# A minibinder against SUMO from Panagrolaimidae

The surface covered by the binder was the edge of a β-sheet and the neighbouring helix on the small ubiquitin-related modifier (SUMO) from Panagrolaimidae. The binder, 91 residues long, laid a short strand along that edge.

Target sequence: MSDNEQQQNNAEGGGGGNQAQDYIKLKVVGQDSNEVHFRVKYGTSMAKLKKSYAERTGVNINSLRFLFDGRRIGDEDTPKTLEMEEDDVIEVYQEQLGGN

Starting binder: QDIYALMEEFAAAVEAEGPPNNVDISLYSIFDDEDPDVEVVPPPDMEPRYRRLYNYYRRRARPLVRRYRHTRRFRRARRRLRRRLHRRLRQ

A model of the two together, with the target as the first chain:
């Protein structure tokens, strides 16, 4: 009785591209060397990520703004709608107070 | 094994390893009840000694956290643990 290894991915070395794309790893970096790595479902509201970051770092979520590619991340954005990829970086800055 | 003994064991293990090269917030999250859709994970370059601690204690903590997460005793113990680790890991 012999086992056969059949199908192989293409020769160009492209990734398998399957269930691993249900989650991606994101790096969230603050201004004080705070760097938090998340494993996030692709369809998950970014509000959940913001909340988790604020809790882990001990900072009020309302004092923070989160940017991806220079664009502010809204609570209803998802990694999918933002077209994020594995190892993408989110930058966190102190929310500027004042000014209407 | 109860969760409070596990917390104490973990804190002692972290203190025995000495200061890390970099503060890693994932060690603070070992006893958190995290949303499965958004989970804090160790960075890929975490020092092996701390990665081993993280893997060992997170695996054992997760089912216990689910069991105790709603009790005041657990929440107080977790706050105390975070403060203890914060002083150690920041130095």
């Amino acid at each position: 009785m012999s086992d056969n290894e059949q199908q192989q991915n293409n020769a160009e070395g492209g990734g398998g591209g399957n269930q691993a794309q249900d989650y991606i790893k994101l790096k969230v970096v603050g201004q004080d060397s705070n760097e938090v790595h998340f494993r996030v479902k692709y369809g998950t509201s970014m509000a959940k990520l913001k909340k988790s970051y604020a809790e882990r770092t001990g900072v009020n979520i309302n004092s923070l703004r989160f940017l991806f590619d220079g664009r502010r991340i809204g609570d209803e954005d998802t990694p999918k709608t933002l077209e994020m990829e594995e190892d993408d970086v989110i930058e966190v800055y102190q929310e500027q107070l004042g000014g209407n | 094994q109860d969760i409070y003994a596990l917390m104490e064991e973990f804190a002692a293990a972290v203190e025995a390893e000495g200061p890390p090269n970099n503060v890693d917030i994932s060690l603070y999250s070992i006893f958190d009840d995290e949303d499965p859709d958004v989970e804090v994970v160790p960075p890929p370059d975490m020092e092996p000694r701390y990665r081993r601690l993280y893997n060992y204690y997170r695996r054992r903590a997760r089912p216990l956290v689910r069991r105790y997460r709603h009790t005041r005793r657990f929440r107080r113990a977790r706050r105390r643990l975070r403060r203890r680790l914060h002083r150690r890991l920041r130095q």

All structures and binding effects here, however plausible, were computed and not measured.

At the start, the binder's segment from D37 to V41 paired through its backbone with target K41, R39 and H37, while binder V38 and V40 lay against target F38. Each mutant was made from, and compared with, the best design up to that point, called the parent.

## 1. Positions 37 and 39

Under D to N at position 37 and E to D at position 39, predicted affinity fell sharply. Binder D37 had formed salt bridges with target K41 and K48, and binder E39 with target R39. The mutant could not be placed reliably on the target. Removing one charge and shortening the reach of another may have loosened the strand.

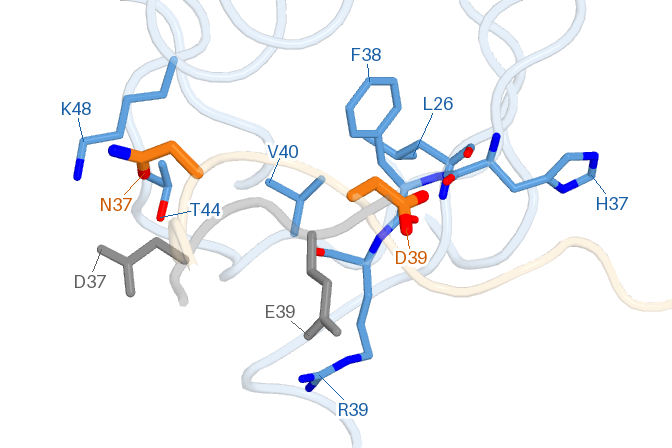
D to N at position 37 and E to D at position 39 on the parent's pose near target R39 and K48, with old side chains gray, new ones orange and target residues blue. Each close-up shows one of several predicted models, with close polar atoms joined by dashes; the text follows the consensus of the predictions, so the two can differ.

## 2. Positions 25, 35 and 36

When I to K at position 25, D to R at position 35 and P to F at position 36 were applied, modelled binding weakened greatly. Binder I25 had rested against target V36 and R56, D35 had paired with target K48, and P36 had grazed target Y23. No dependable pose emerged, perhaps because the new positive charges faced an already basic surface.

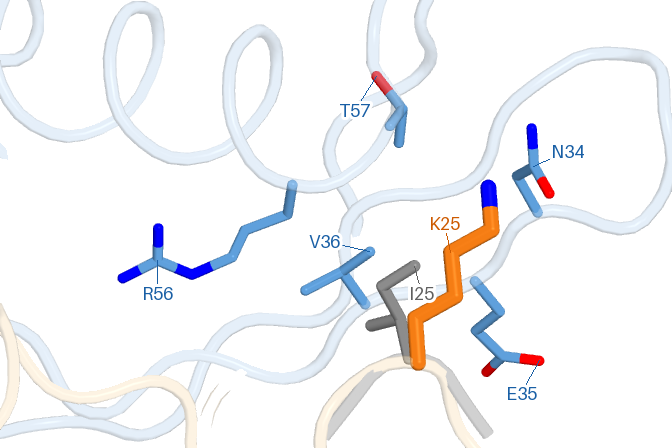
I to K at position 25, overlaid on the parent's pose near target V36 and R56.

## 3. Positions 35 and 40

With D to Q at position 35 and V to W at position 40, the complex was predicted to be less stable. Glutamine could not replace the salt bridge to target K48, and tryptophan may have been too bulky where valine had fitted among target V36, F38 and R56. The mutant's placement was uncertain.

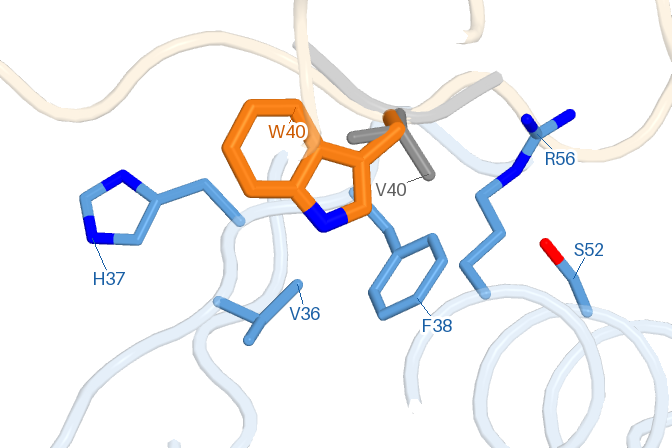
V to W at position 40 beside target V36, F38 and R56.

## 4. Positions 34 and 37

Computed binding after E to R at position 34 and D to V at position 37 was far worse than the parent's. Binder E34 had paired with target R56, which arginine would tend to repel, and valine had no charge to offer target K41 and K48. No trustworthy pose was found.

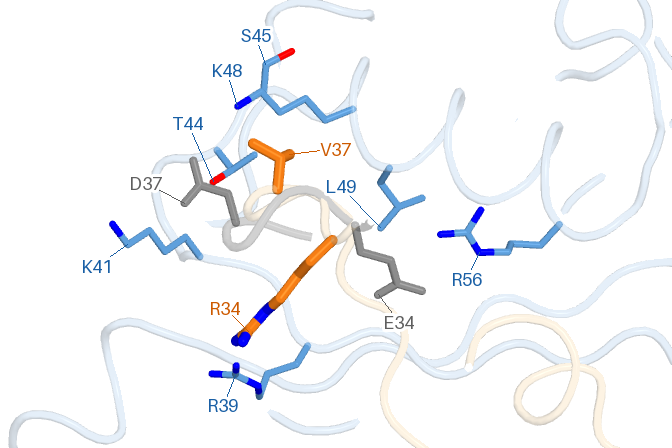
E to R at position 34 and D to V at position 37, overlaid on the parent's pose near target K41, K48 and R56.

## 5. Positions 29 and 37

With S to E at position 29 and D to H at position 37 included, the binder was expected to underperform the parent badly. Binder S29 had only brushed target R56, and histidine removed the acid between target K41 and K48. The pose was again unreliable, and either swap could have been responsible.

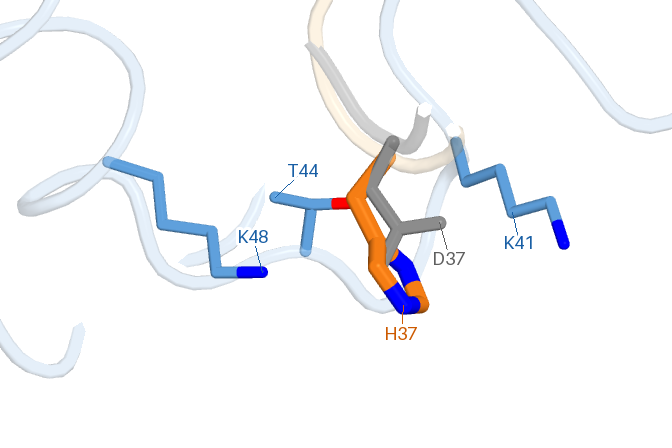
D to H at position 37 beside target K41, T44 and K48.

## 6. Positions 32, 36 and 82

Under D to N at position 32, P to L at position 36 and R to A at position 82, predicted affinity dropped. Binder N32 still touched target R56, but without the salt bridge. Binder L36 made a backbone hydrogen bond to target Y23, and A82 lost arginine's faint contacts. Binder L27 and Y28 reached the target while I25 and P43 let go, suggesting a shifted fit.

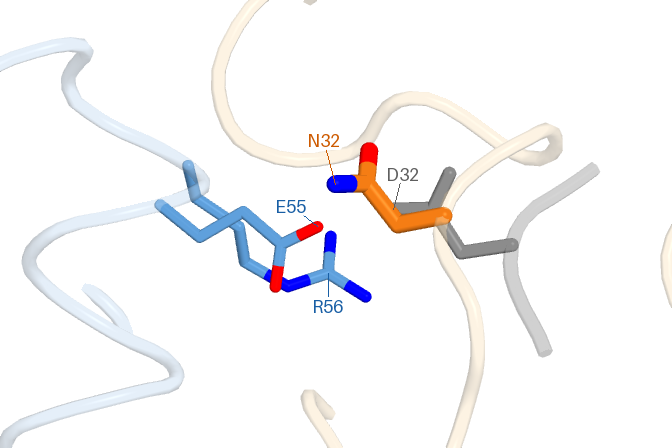
D to N at position 32 beside target E55 and R56.

## 7. Position 55

When N to D at position 55 was applied, modelled binding persisted essentially unchanged. Neither residue, in the binder's third helix, made lasting contact with the target, so the added charge apparently had no partner. The swap was not kept.

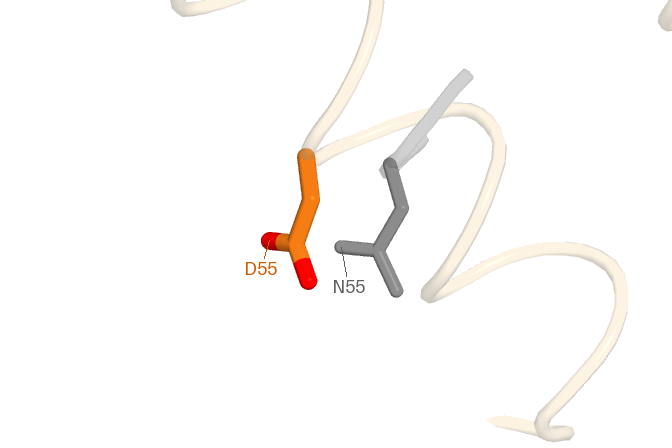
N to D at position 55, with no target residue close enough to draw.

## 8. Positions 57 and 85

Once the binder acquired Y to F at position 57 and L to Q at position 85, the complex was predicted to be much more stable. Position 57 stayed off the interface. Unlike leucine, binder Q85 hydrogen-bonded to the backbone of target R56, and binder H86 now did so to target R56 and G58. The fourth helix seemed better seated, though neither swap could be credited alone. This mutant became the parent.

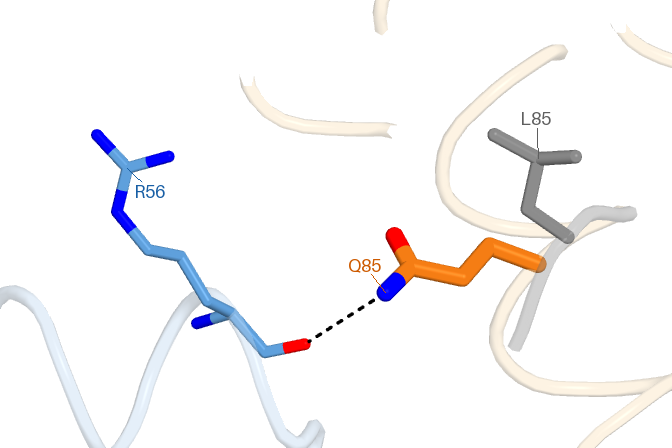
L to Q at position 85 beside target R56, with the old binder overlaid on the new pose.

## 9. Positions 21, 32 and 37

Computed binding after N to H at position 21, D to Q at position 32 and D to W at position 37 was much worse than the parent's. Binder H21 lost a faint touch on target N34, and W37 kept the backbone bond to target K41. The salt bridges from positions 32 and 37 to target R56, K41 and K48 all vanished, a plausible combined cost despite a new hydrogen bond from binder S29 to target R56.

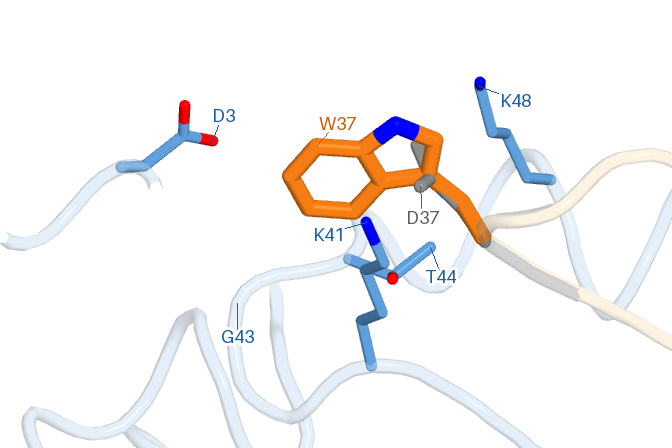
D to W at position 37 beside target K41, T44 and K48.

## 10. Positions 26, 38 and 47

With S to A at position 26, V to I at position 38 and E to P at position 47 included, the binder was expected to outbind the parent. Binder I38 kept valine's contacts with target F38, K48 and L49 and also reached target V40, while binder D37 gained a backbone hydrogen bond to target T44. The extra carbon may have filled the groove better, although the other swaps, both off the interface, could have contributed. All three were carried forward.

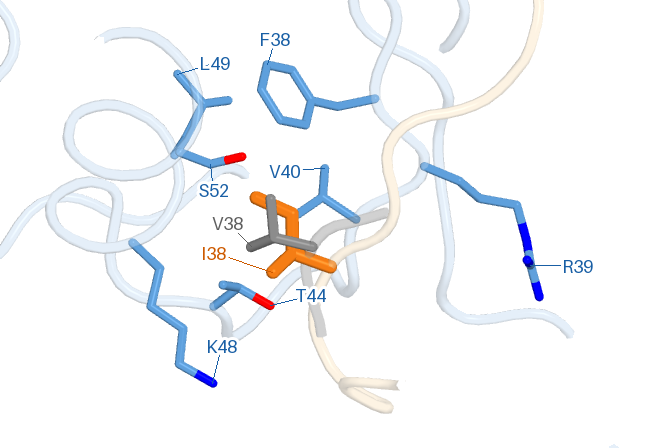
V to I at position 38 among target F38, V40, K48 and L49.

## 11. Positions 25 and 82

Under I to P at position 25 and R to K at position 82, predicted affinity moved downward. Binder P25 held target V36 but lost R56, and proline may have strained its helix. Binder K82 gained a salt bridge with target E55 but sat near the like-charged target R56, whose backbone bond with binder H86 disappeared.

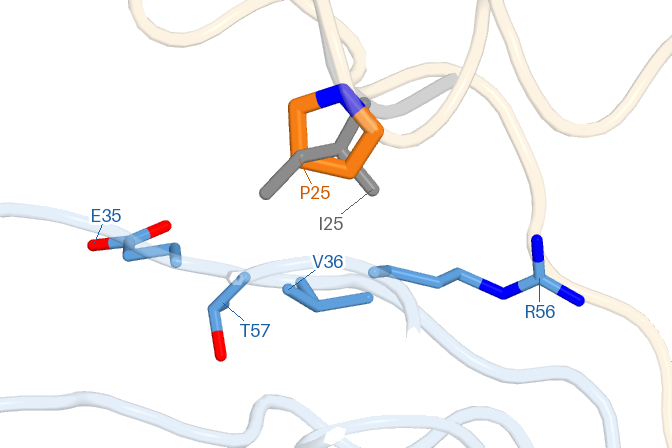
I to P at position 25 near target V36 and R56.

## 12. Positions 35 and 37

When D to E at position 35 and D to E at position 37 were applied, modelled binding weakened. Binder E35 no longer paired with target K48, and E37 kept its salt bridge to that lysine but lost the one to target K41. Binder I38 and V41 also shed some packing. Since charge was preserved, the longer side chains probably fitted less well.

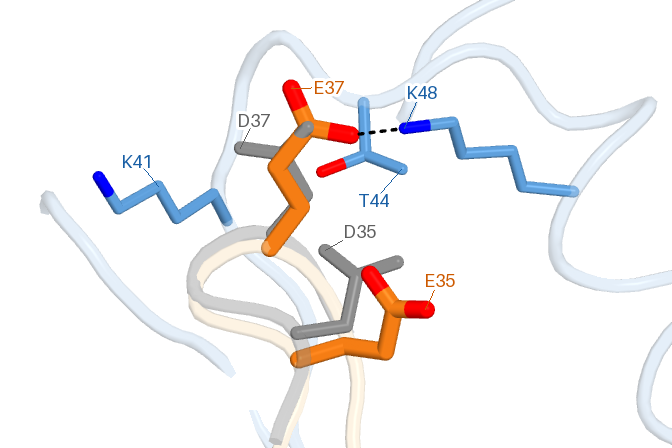
D to E at positions 35 and 37 beside target K41, T44 and K48.

## 13. Position 24

Once the binder acquired D to V at position 24, the complex was predicted to be more stable. Neither residue held any steady target contact, so the effect was presumably indirect. Binder N22 settled against target E35 and P44 against target H37, while binder H86 lost its bond to target R56. This mutant became the parent.

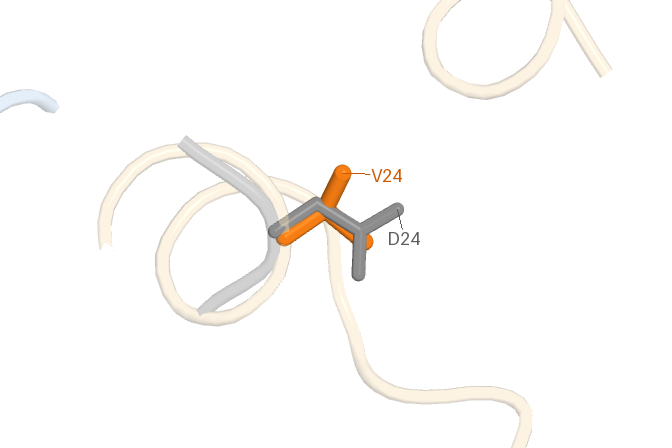
D to V at position 24, with no target residue close enough to draw.

## 14. Position 85

Computed binding after Q to L at position 85 was on par with the parent's. Leucine gave up the hydrogen bond to the backbone of target R56 and only grazed that residue. The bond therefore seemed dispensable here, hinting that the gain in mutant 8 owed more to binder F57. The parent kept Q85.

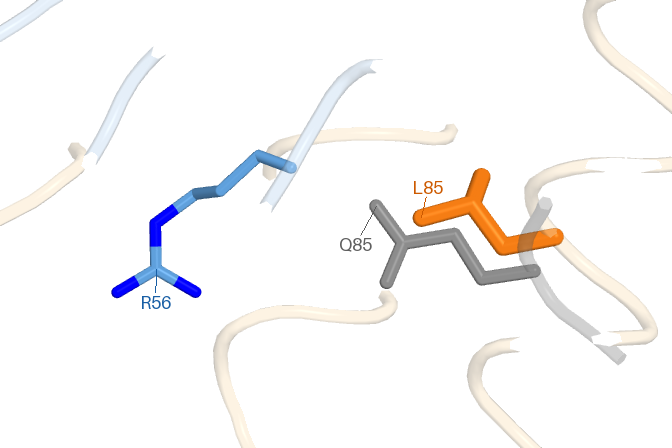
Q to L at position 85 beside target R56.

## 15. Positions 25, 29 and 82

With I to L at position 25, S to E at position 29 and R to W at position 82 included, the binder was expected to fall far short of the parent. Binder L25 touched target R56 as well as V36, E29 only skimmed target R56, and W82 removed a like charge near it. These contacts did not explain the loss.

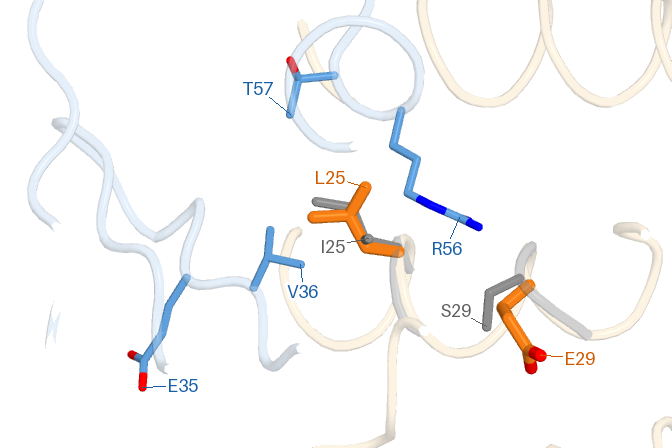
I to L at position 25 and S to E at position 29 near target V36 and R56.

## 16. Positions 24, 47 and 85

Under V to L at position 24, P to E at position 47 and Q to L at position 85, predicted affinity hardly moved. Positions 24 and 47 remained off the interface. Position 85 again lost its bond to target R56, while binder H86 picked up target T57. All three positions appeared tolerant, and the parent stayed.

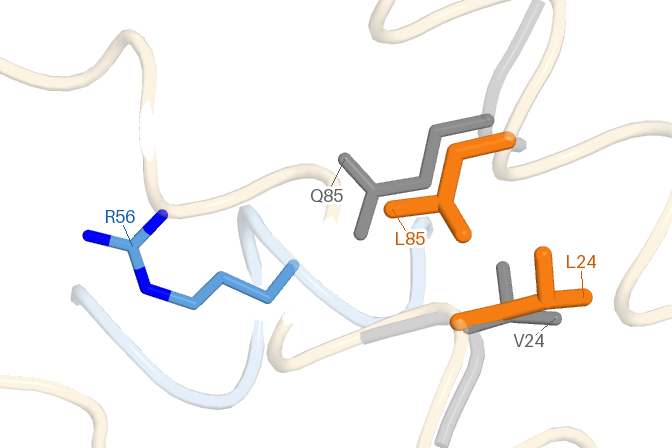
V to L at position 24 and Q to L at position 85, shown with target R56.

## 17. Positions 39 and 89

When E to F at position 39 and L to F at position 89 were applied, modelled binding weakened. Binder F39 kept the backbone pairing with target R39 but traded the salt bridge for packing against target Y23 and R39, possibly a poor exchange. Binder F89 touched target T57 as leucine had, and binder V41 slipped off target F38.

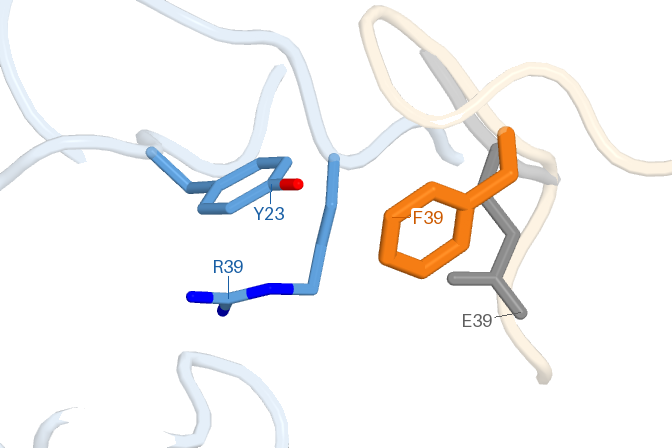
E to F at position 39 beside target Y23 and R39, with the old binder overlaid on the new pose.

## 18. Positions 22, 37 and 41

With N to K at position 22, D to W at position 37 and V to L at position 41, the complex was predicted to be about as stable as before. Binder W37 lost the salt bridges but kept its backbone bonds and lay across target K41, G43, T44 and K48. Binder K22 gained a salt bridge with target E35, and L41 extended its packing to target K25 and R39. These gains may have offset the missing charge. The parent was retained.

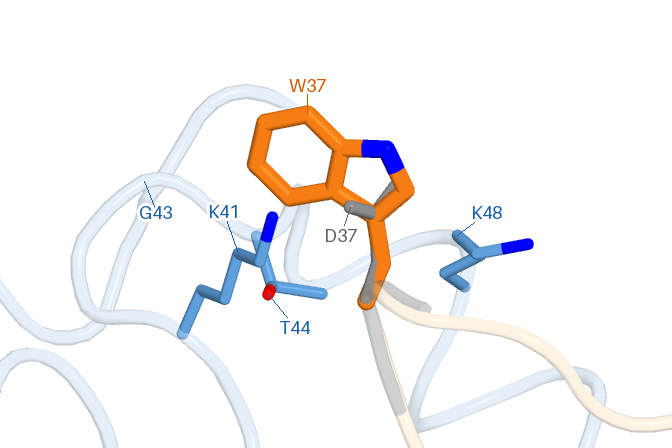
D to W at position 37 against target K41, G43, T44 and K48.

## 19. Positions 32, 38 and 40

Computed binding after D to S at position 32, I to P at position 38 and V to E at position 40 was far worse than the parent's, with no credible pose. Serine removed the salt bridge to target R56. Proline suits strands poorly, and glutamate put a charge where valine had met target V36 and F38, so the strand's anchoring probably suffered.

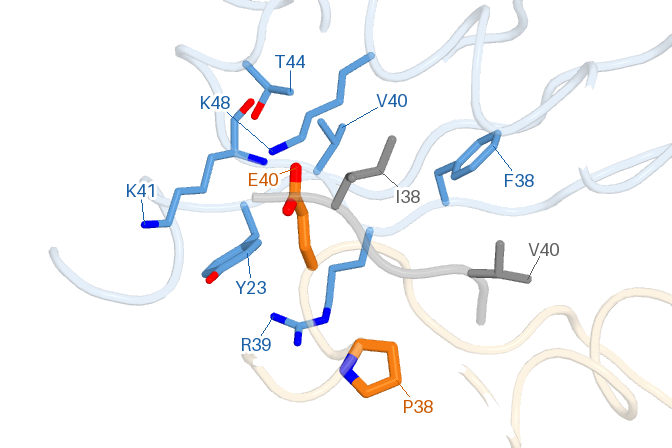
I to P at position 38 and V to E at position 40, overlaid on the parent's pose near target F38 and K48.

## Final design

The best design was mutant 13, which carried V24, A26, I38, P47, F57 and Q85. It was predicted to bind far better than the starting binder, and its interface was modelled with confidence.

Final binder: QDIYALMEEFAAAVEAEGPPNNVVIALYSIFDDEDPDIEVVPPPDMPPRYRRLYNYFRRRARPLVRRYRHTRRFRRARRRLRRRQHRRLRQ

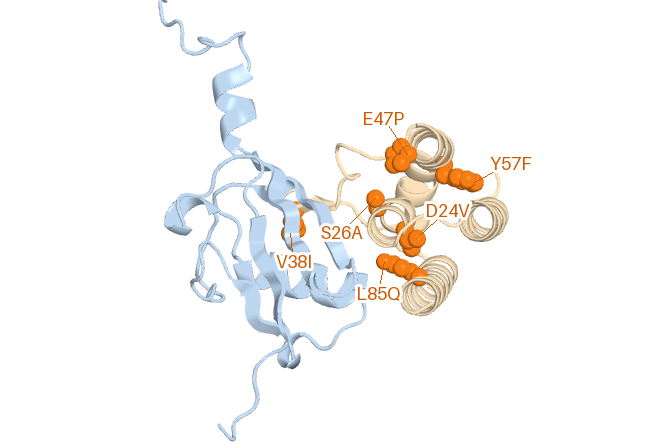
The whole final complex, with the target pale blue, the binder pale orange and side chains that differ from the start as orange spheres.

## What the target wants

The predictions favored a binder strand paired with target H37, R39 and K41, with medium-sized hydrophobic side chains facing target F38: isoleucine or valine at position 38, and valine at 40 and 41. Binder I25 covered target V36, and the fourth helix rested against target E55 to G58.

Around that core they favored acids: binder D32 for target R56, D35 and D37 for the target's lysines, and E39 for target R39. The charge at 37 was not indispensable, since tryptophan was tolerated alongside K22 and L41. Away from the interface, the best design had hydrophobic residues at 24 and 57, while position 85 accepted glutamine or leucine.

The predictions disfavored mutants that put positive charge at 25, 34 or 35, lengthened the aspartates at 35 and 37, removed the acid at 32, or placed glutamate at 29, proline at 25 or 38, or bulk or charge at 40. These swaps all came in combinations, so their individual costs remained uncertain.